# Mutating an antibody Fv against a TIGR01244 family protein

The target was a TIGR01244 family protein from Rhizobiaceae.

Target sequence: MQVRDITPNFHVTGQLRPADISKAAEAGYCAVICMRPDGEGWGQPKFSEIEAAGKASNIAVHYIPVGGPAVPMEQARKLRALLNETEGPVLAFCASGQRCAGLYQMAQQFGG

Starting Fv, numbered sequentially along each chain: VH: EVQLQQSGPGLVKPSQTLSLTCAISGDSVTNYRAFWNWIRQSPSRGLEWLGRTLYALIWENDYAVSVKSRITINPDTSKNQFSLQLNSVTPEDTAVYYCARFLWISPRDTDPKDVAVWGQGTMVTVSS VL: QAVVTQPASVSGSPGQSITISCTGTSSDVRIDDYVSWYQQHPGKAPKLIIYEVSKRPSGISYRFSGSKSGNTASLTISGLQAEDEANYYCSSGAGGQSFGGGTKVTVL

The predicted pose of the binder on its target:
């Protein structure tokens, strides 16, 4: 995993596979956020597979897709609410991590 | 009704850059539900996906491995278009080039229209 | 590089049913739930006939049906007609990132 720290508690990365979720748990993340809509890319794991891996590793996994039918402002509000209720580092992923960083910046406009 | 209109030269010399444009009517290139694709077709290889761009807060591109080092797809929001540039072409790049919009279907779409819309196609020959 | 395979040709007589397969190339490169099928007549752009494995766009005949089992998607054309003579392509992925090599359907 090539991880970029946006803040000490919000990190972003590219596409994760189910096997990477146990690594995220071992690295000390409190939660993983999938921001890539299902079916966007060839061979992309479904969110349900990522969620199952999270359950197996006792780490919370959330689905806040950016793109597809999702409205960006609604997703930014969901991210703000989640971050306000999460104590510790969170790992968000999409195809490259760039959408995750973009949604985080949009979520900051709601002030929490 | 969504329509895609292609433009660009049909003849390109080897080692030059192939450049095509796809104009969009009936939709916006910033539509979050749309994938904006370039696909080509030759008798020997059939349909070959080259790459796409999409708008999801930022512009993201994804390119086929076979052309990744030579391809650029650019949106133009002011003209409501997207373009293809393929550098360093050879005769093996001779093909009919299509732009296409593939729509992401919402669960609320009970009778979706224009799920896949293709441009008219542009025959591009790479020859001296 | 094609990551799904199709037979090169399939033929049938008018009124028969034919099936075209679309198979992932390995156990690691598998067909997903976003399989589409396209019909292409000579000189024309491809036309979508099936999306998301089995869904028919408005205006597409019920003679066309799609299914998926394991790593293989299938297009079935029932009641074969002369106008069904065309090339048929499958693709996998919501963005159409992987096309099969195409299947020429001949109506005998």
């Amino acid at each position: 995993m090539q991880v970029r720290d946006i803040t000490p508690n919000f990190h972003v990365t590219g596409q994760l596979r189910p096997a990477d979720i146990s690594k995220a748990a071992e690295a000390g993340y409190c939660a993983v956020i999938c921001m890539r809509p299902d079916g966007e890319g060839w061979g992309q794991p479904k969110f349900s597979e990522i969620e199952a891996a999270g359950k197996a590793s006792n780490i919370a996994v959330h689905y806040i897709p950016v793109g597809g039918p999702a409205v960006p402002m609604e997703q930014a509000r969901k991210l703000r609410a989640l971050l306000n209720e999460t104590e510790g580092p969170v790992l968000a992923f999409c195809a490259s991590g760039q959408r995750c960083a973009g949604l985080y910046q949009m979520a900051q406009q709601f002030g929490g | 009704e969504v329509q895609l209109q292609q433009s660009g030269p049909g003849l390109v010399k080897p080692s030059q850059t192939l450049s095509l444009t796809c104009a969009i009517s009936g939709d916006s290139v910033t539509n979050y539900r749309a994938f904006w694709n370039w696909i080509r077709q030759s008798p020997s290889r059939g349909l070959e996906w080259l790459g796409r761009t999409l708008y999801a807060l930022i512009w993201e591109n994804d390119y086929a491995v076979s052309v990744k080092s030579r391809i650029t797809i650019n949106p133009d929001t002011s003209k409501n278009q997207f373009s293809l540039q393929l550098n360093s072409v050879t005769p093996e790049d001779t093909a009919v080039y299509y732009c296409a919009r593939f729509l992401w279907i919402s669960p609320r779409d009970t009778d979706p229209k224009d799920v896949a819309v293709w441009g008219q196609g542009t025959m591009v020959t790479v020859s001296s | 590089q094609a990551v799904v395979t199709q037979p090169a040709s399939v033929s049938g007589s008018p009124g028969q049913s034919i099936t075209i397969s679309c198979t992932g190339t390995s156990s690691d490169v598998r067909i997903d739930d976003y399989v589409s099928w396209y019909q292409q007549h000579p000189g024309k752009a491809p036309k979508l006939i099936i999306y998301e494995v089995s869904k028919r766009p408005s205006g597409i005949s019920y003679r066309f049906s799609g299914s998926k089992s394991g790593n293989t998607a299938s297009l079935t054309i029932s009641g074969l007609q002369a106008e069904d003579e065309a090339n048929y392509y499958c693709s996998s992925g919501a963005g159409g990132q992987s096309f099969g090599g195409g299947t020429k359907v001949t109506v005998l």

All structures and effects below came from computational prediction rather than measurement, and real binding may differ.

## Heavy F35L + light I31L + light Y34H

This mutant left predicted affinity about the same. Heavy F35 and light I31 had only grazed target E40 and W42, respectively, and neither leucine made a lasting contact. In CDR-L1, light H34 lay against target G39 as the tyrosine had, adding a hydrogen bond to the backbone of target D38. The set brought no net benefit, and the starting design remained the baseline.

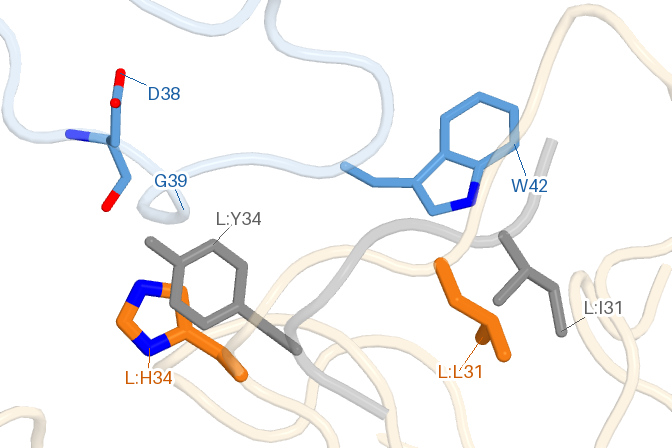
Light Y34H and I31L near target D38, G39 and W42, with old side chains gray, new ones orange and target residues blue. These views use one predicted model apiece and draw its polar contacts as dashes; the description keeps to bonds found in a majority of the models.

## Heavy L57M + heavy E60A + light Q97Y

Predicted affinity fell with these mutations, and the mutant could not be placed reliably. In the baseline, heavy L57 of CDR-H2 rested on hydrophobic target V66, P72, L103 and M106, heavy E60 formed a salt bridge with target R99, and light Q97 brushed target E40 and W42. Alanine cannot form that bridge, a plausible cost, though the mutations were not separated.

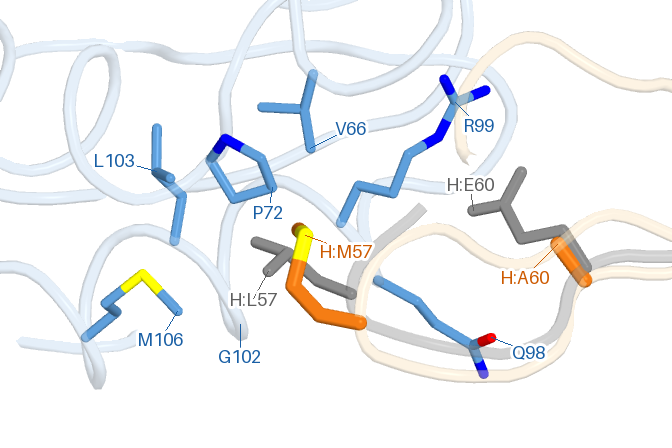
Heavy L57M and E60A laid onto the earlier pose, near target V66, P72, R99, L103 and M106.

## Light Y34V

With light Y34V, the modelled interaction got weaker and its geometry became uncertain. The tyrosine had covered target G39, where the absence of a side chain exposes the loop backbone. Histidine had preserved this contact, suggesting that a flat ring suits the spot better than a short, branched valine.

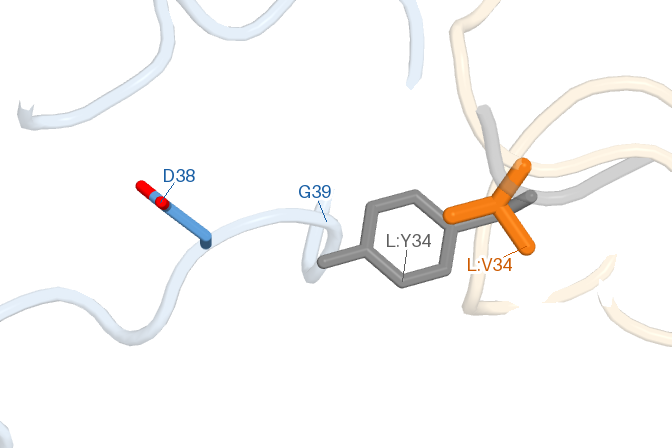
Light Y34V laid onto the earlier pose, beside target D38 and G39.

## Light G95S

Light G95S made little difference to predicted affinity. Glycine and serine alike only skimmed target G39 and E40, so this CDR-L3 position appeared to have room for a small side chain without profiting from it.

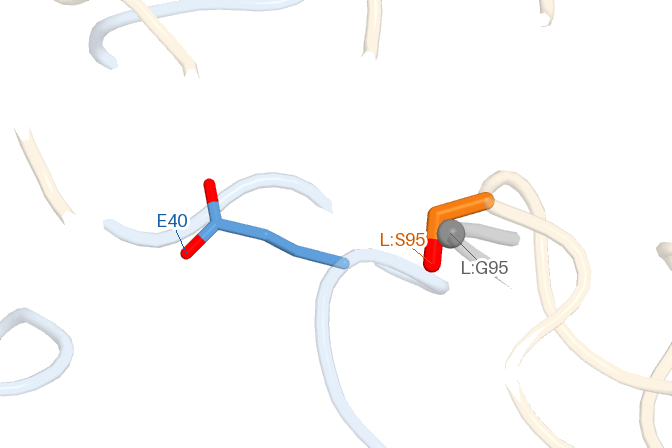
Light G95S beside target E40.

## Light S92Y

Predicted affinity held steady with light S92Y. The CDR-L3 serine already sat against target W42, and tyrosine did the same. Aromatic rings can pair favorably, but this larger residue found no new partner.

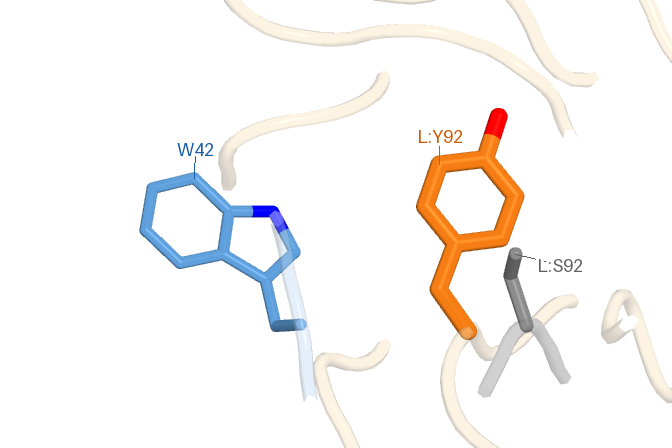
Light S92Y beside target W42.

## Heavy F35Y + heavy E60K + light S92A

Predicted affinity was far lower for this combination, which yielded no dependable binding arrangement. Heavy F35 had been marginally in contact with target E40, and light S92 had rested on target W42. Heavy E60K put a positive charge where an acid had paired with target R99. Repulsion was therefore a likely contributor, although the other mutations may have shared the blame.

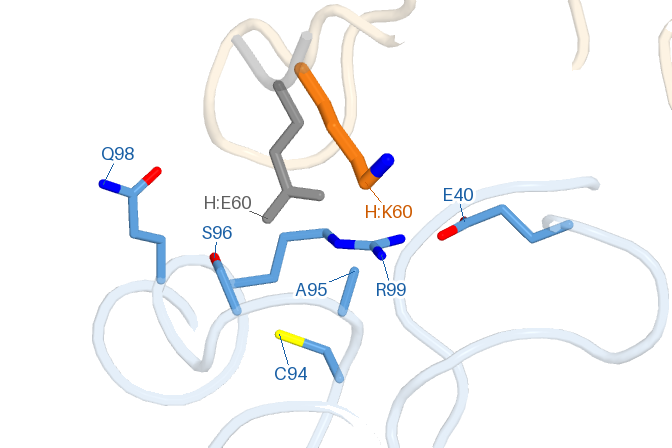
Heavy E60K with target E40, Q98, R99 and nearby residues.

## Light G93Y

Light G93Y lowered predicted affinity. Where the CDR-L3 glycine had scarcely reached target G39, tyrosine lay along target E40, G41 and W42 and hydrogen-bonded to the backbone of E40 and G41. Heavy Y32 also gained contact with target A70 and V71. However, light A94 lost its backbone hydrogen bond to target G39. The bulky ring may have disturbed the fit between the loops, outweighing the added contacts.

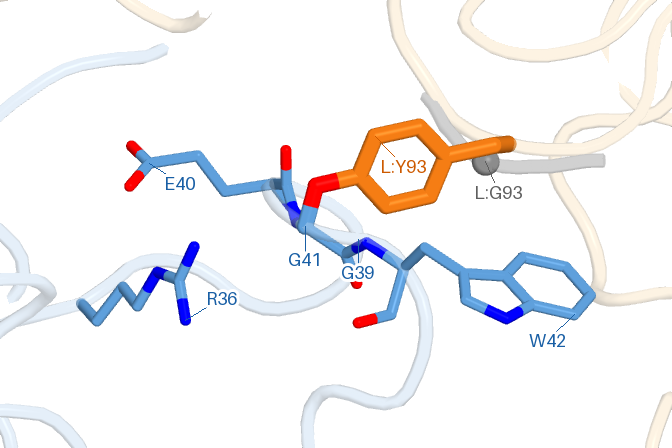
Light G93Y with target R36, G39, E40, G41 and W42.

## Heavy V29I

The modelled interaction was essentially unchanged by heavy V29I. Neither residue at this CDR-H1 position touched the target consistently. A salt bridge appeared elsewhere, between heavy R108 and target E74, without a discernible benefit.

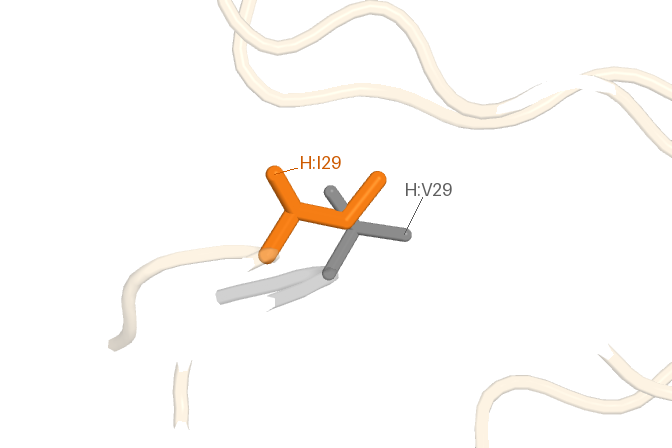
Heavy V29I, with no target residue close enough to be drawn.

## Heavy E60Q

Predicted affinity dropped with heavy E60Q. Glutamine, similar in size to glutamate but neutral, offered target R99 a hydrogen bond in place of the salt bridge and packing. This single mutation pointed to the negative charge as important, consistent with the losses in the mutants carrying alanine or lysine here.

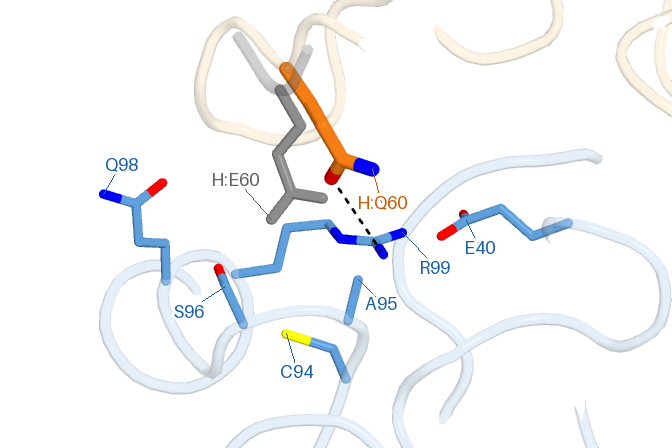
Heavy E60Q with target E40, Q98, R99 and nearby residues.

## Light I31Y

Light I31Y left predicted affinity roughly level. Isoleucine's faint contact with target W42 gave way to equally faint ones with target Q44, K46 and E49, suggesting that this position lay at the rim of the interface. The baseline was still the starting design.

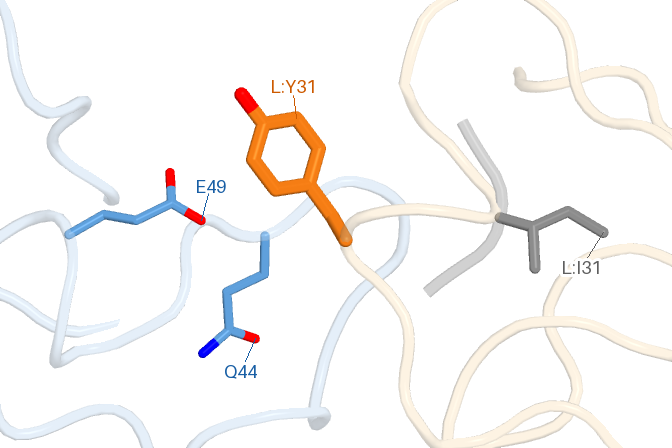
Light I31Y near target Q44 and E49, with the old binder laid onto the new pose.

## Heavy L57F + light Y34S + light G93D

The modelled interaction got much weaker with this set, and no trustworthy placement emerged. Phenylalanine may have crowded the hydrophobic patch around target V66 and L103 that heavy L57 had occupied. Light Y34S removed the ring over target G39, while light G93D brought an acid near target D38 and E40. Any of these could have contributed.

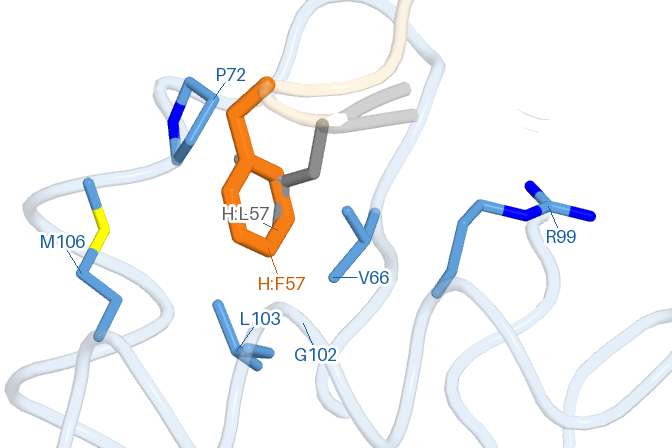
Heavy L57F with target V66, P72, R99, G102, L103 and M106.

## Heavy W104H

Predicted affinity rose with heavy W104H. The CDR-H3 tryptophan had spanned two target loops, touching P37 through E40 as well as G68 and P69. Histidine retained P37, G68 and P69 and formed a hydrogen bond to the backbone of target D38. Heavy Y32 also picked up target V71, and heavy S106 reached target P69. A smaller, more polar ring apparently suited the exposed backbone better. This mutant became the baseline.

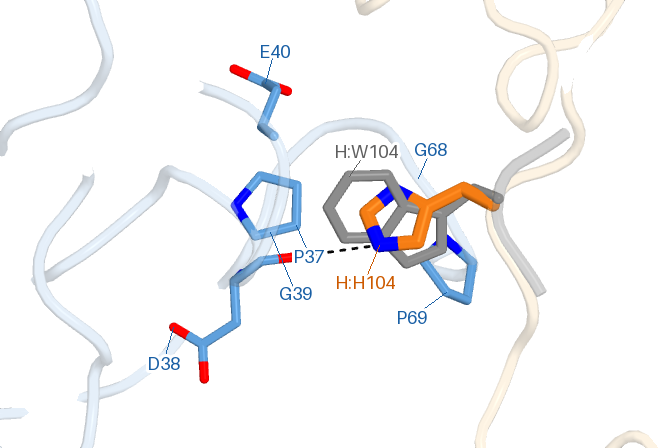
Heavy W104H with target P37, D38, G39, E40, G68 and P69.

## Heavy I58N

Heavy I58N had no clear effect on predicted affinity and was not kept. The CDR-H2 isoleucine had leaned on helical target residues Q98 and R99, which asparagine hardly reached. Heavy Y32 also lost target V71, and heavy A56 lost target V66. These contacts seemed dispensable.

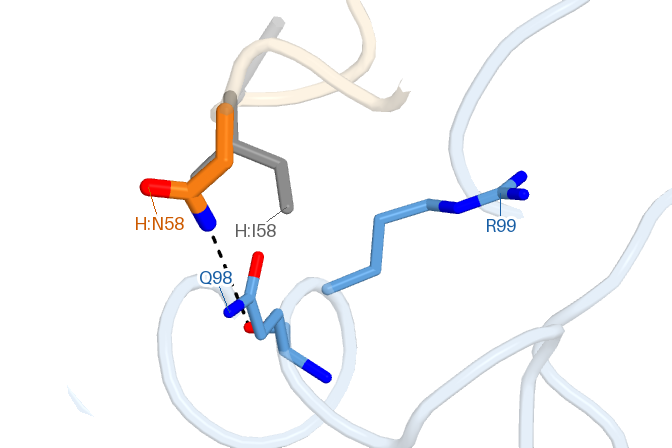
Heavy I58N beside target Q98 and R99.

## Light A94P

Light A94P strengthened the modelled interaction and joined heavy W104H in the baseline. Alanine had rested on target G39 alone, whereas proline extended across G39, E40 and G41. Its ring may have both fitted this glycine-rich loop and stiffened CDR-L3. Elsewhere, heavy Y32 exchanged target V71 for G67, and packing was lost between heavy E60 and target R99 and between heavy H104 and target P69.

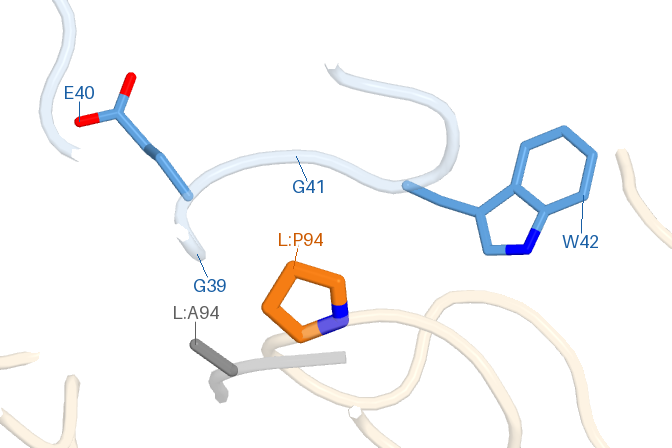
Light A94P with target G39, E40, G41 and W42.

## Heavy Y32S + heavy L54F + light Q97W

Predicted affinity was far higher for this mutant, which became the baseline. In CDR-H1, heavy S32 gave up the tyrosine's packing against target G67 and P72, but kept the backbone-to-backbone hydrogen bond with target G68 and added a side-chain bond to that backbone. Heavy F54 lay against target E40, as leucine had. Light W97 settled onto target W42, which glutamine had only brushed.

Heavy L57 also gained target G102, and heavy E60 no longer sat near the like charge of target E40. The new hydrogen bond, aromatic packing and reduced repulsion could all have helped, but no mutation was tested alone.

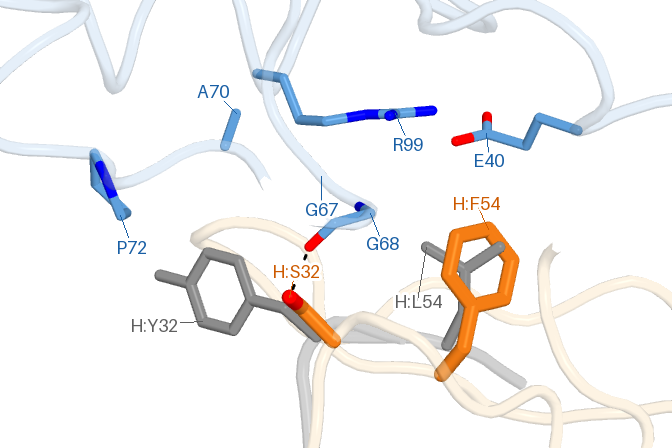
Heavy Y32S and L54F with target E40, G67, G68, A70, P72 and R99.

## Heavy L57I + light D33N + light S92R

These mutations reduced predicted affinity and were dropped. Heavy I57 kept the leucine's contacts with target V66, G102, L103 and M106, adding P72 and R99. Light N33, however, lost the aspartate's salt bridge to target K46, and light R92 made only glancing contact with target W42, against which serine had packed. The light-chain losses offered a possible explanation, though a poorer fit of isoleucine could not be excluded.

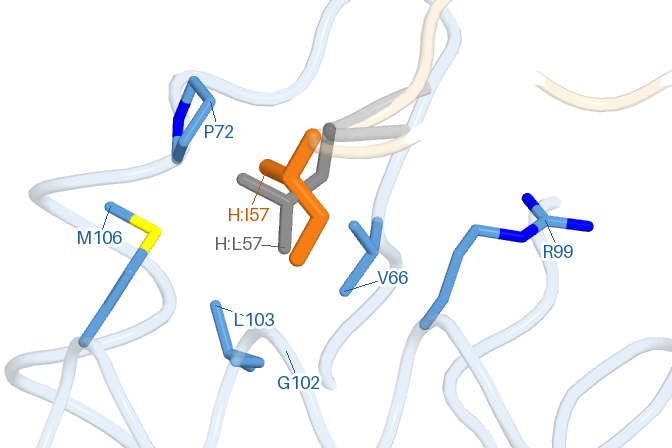
Heavy L57I with target V66, P72, R99, G102, L103 and M106.

## The final design and the target's preferences

The best design carried heavy Y32S + L54F + W104H and light A94P + Q97W. Its predicted affinity was far higher than that of the starting design, and its interface was modelled with confidence.

Final sequence: VH: EVQLQQSGPGLVKPSQTLSLTCAISGDSVTNSRAFWNWIRQSPSRGLEWLGRTFYALIWENDYAVSVKSRITINPDTSKNQFSLQLNSVTPEDTAVYYCARFLHISPRDTDPKDVAVWGQGTMVTVSS VL: QAVVTQPASVSGSPGQSITISCTGTSSDVRIDDYVSWYQQHPGKAPKLIIYEVSKRPSGISYRFSGSKSGNTASLTISGLQAEDEANYYCSSGPGGWSFGGGTKVTVL

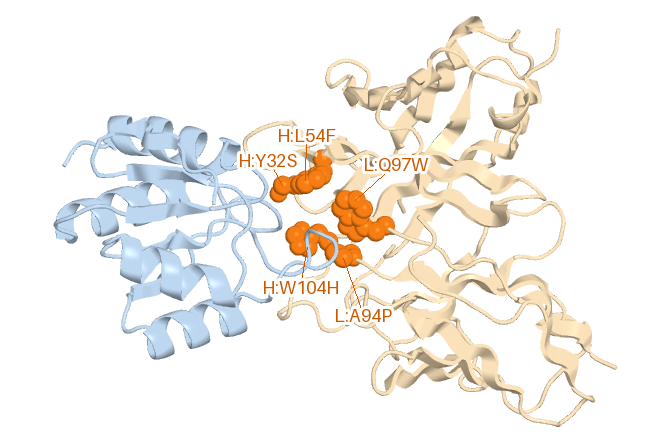
The final complex, with the target pale blue, the binder pale orange and side chains that differ from the start as orange spheres.

Along the target loop from P37 to W42, the predictions favored close-fitting rings and hydrogen bonds to backbone: histidine at heavy 104, proline at light 94 and a flat ring at light 34. Heavy R52 also bonded to the backbone of target E40. As a group, the predictions favored serine at heavy 32 against target G68, phenylalanine at heavy 54 against target E40 and tryptophan at light 97 against target W42.

On the target's helical surface, they favored an acid at heavy 60 opposite R99. Leucine at heavy 57, against target V66, G102, L103 and M106, and aspartate at light 33, opposite target K46, also appeared worth keeping, although both were changed only in combinations.

The predictions argued against neutralizing or reversing the charge at heavy 60, removing the ring at light 34 or replacing light G93 with a bulky residue. They gave little reason to alter peripheral positions such as heavy 29, light 31 and light 95.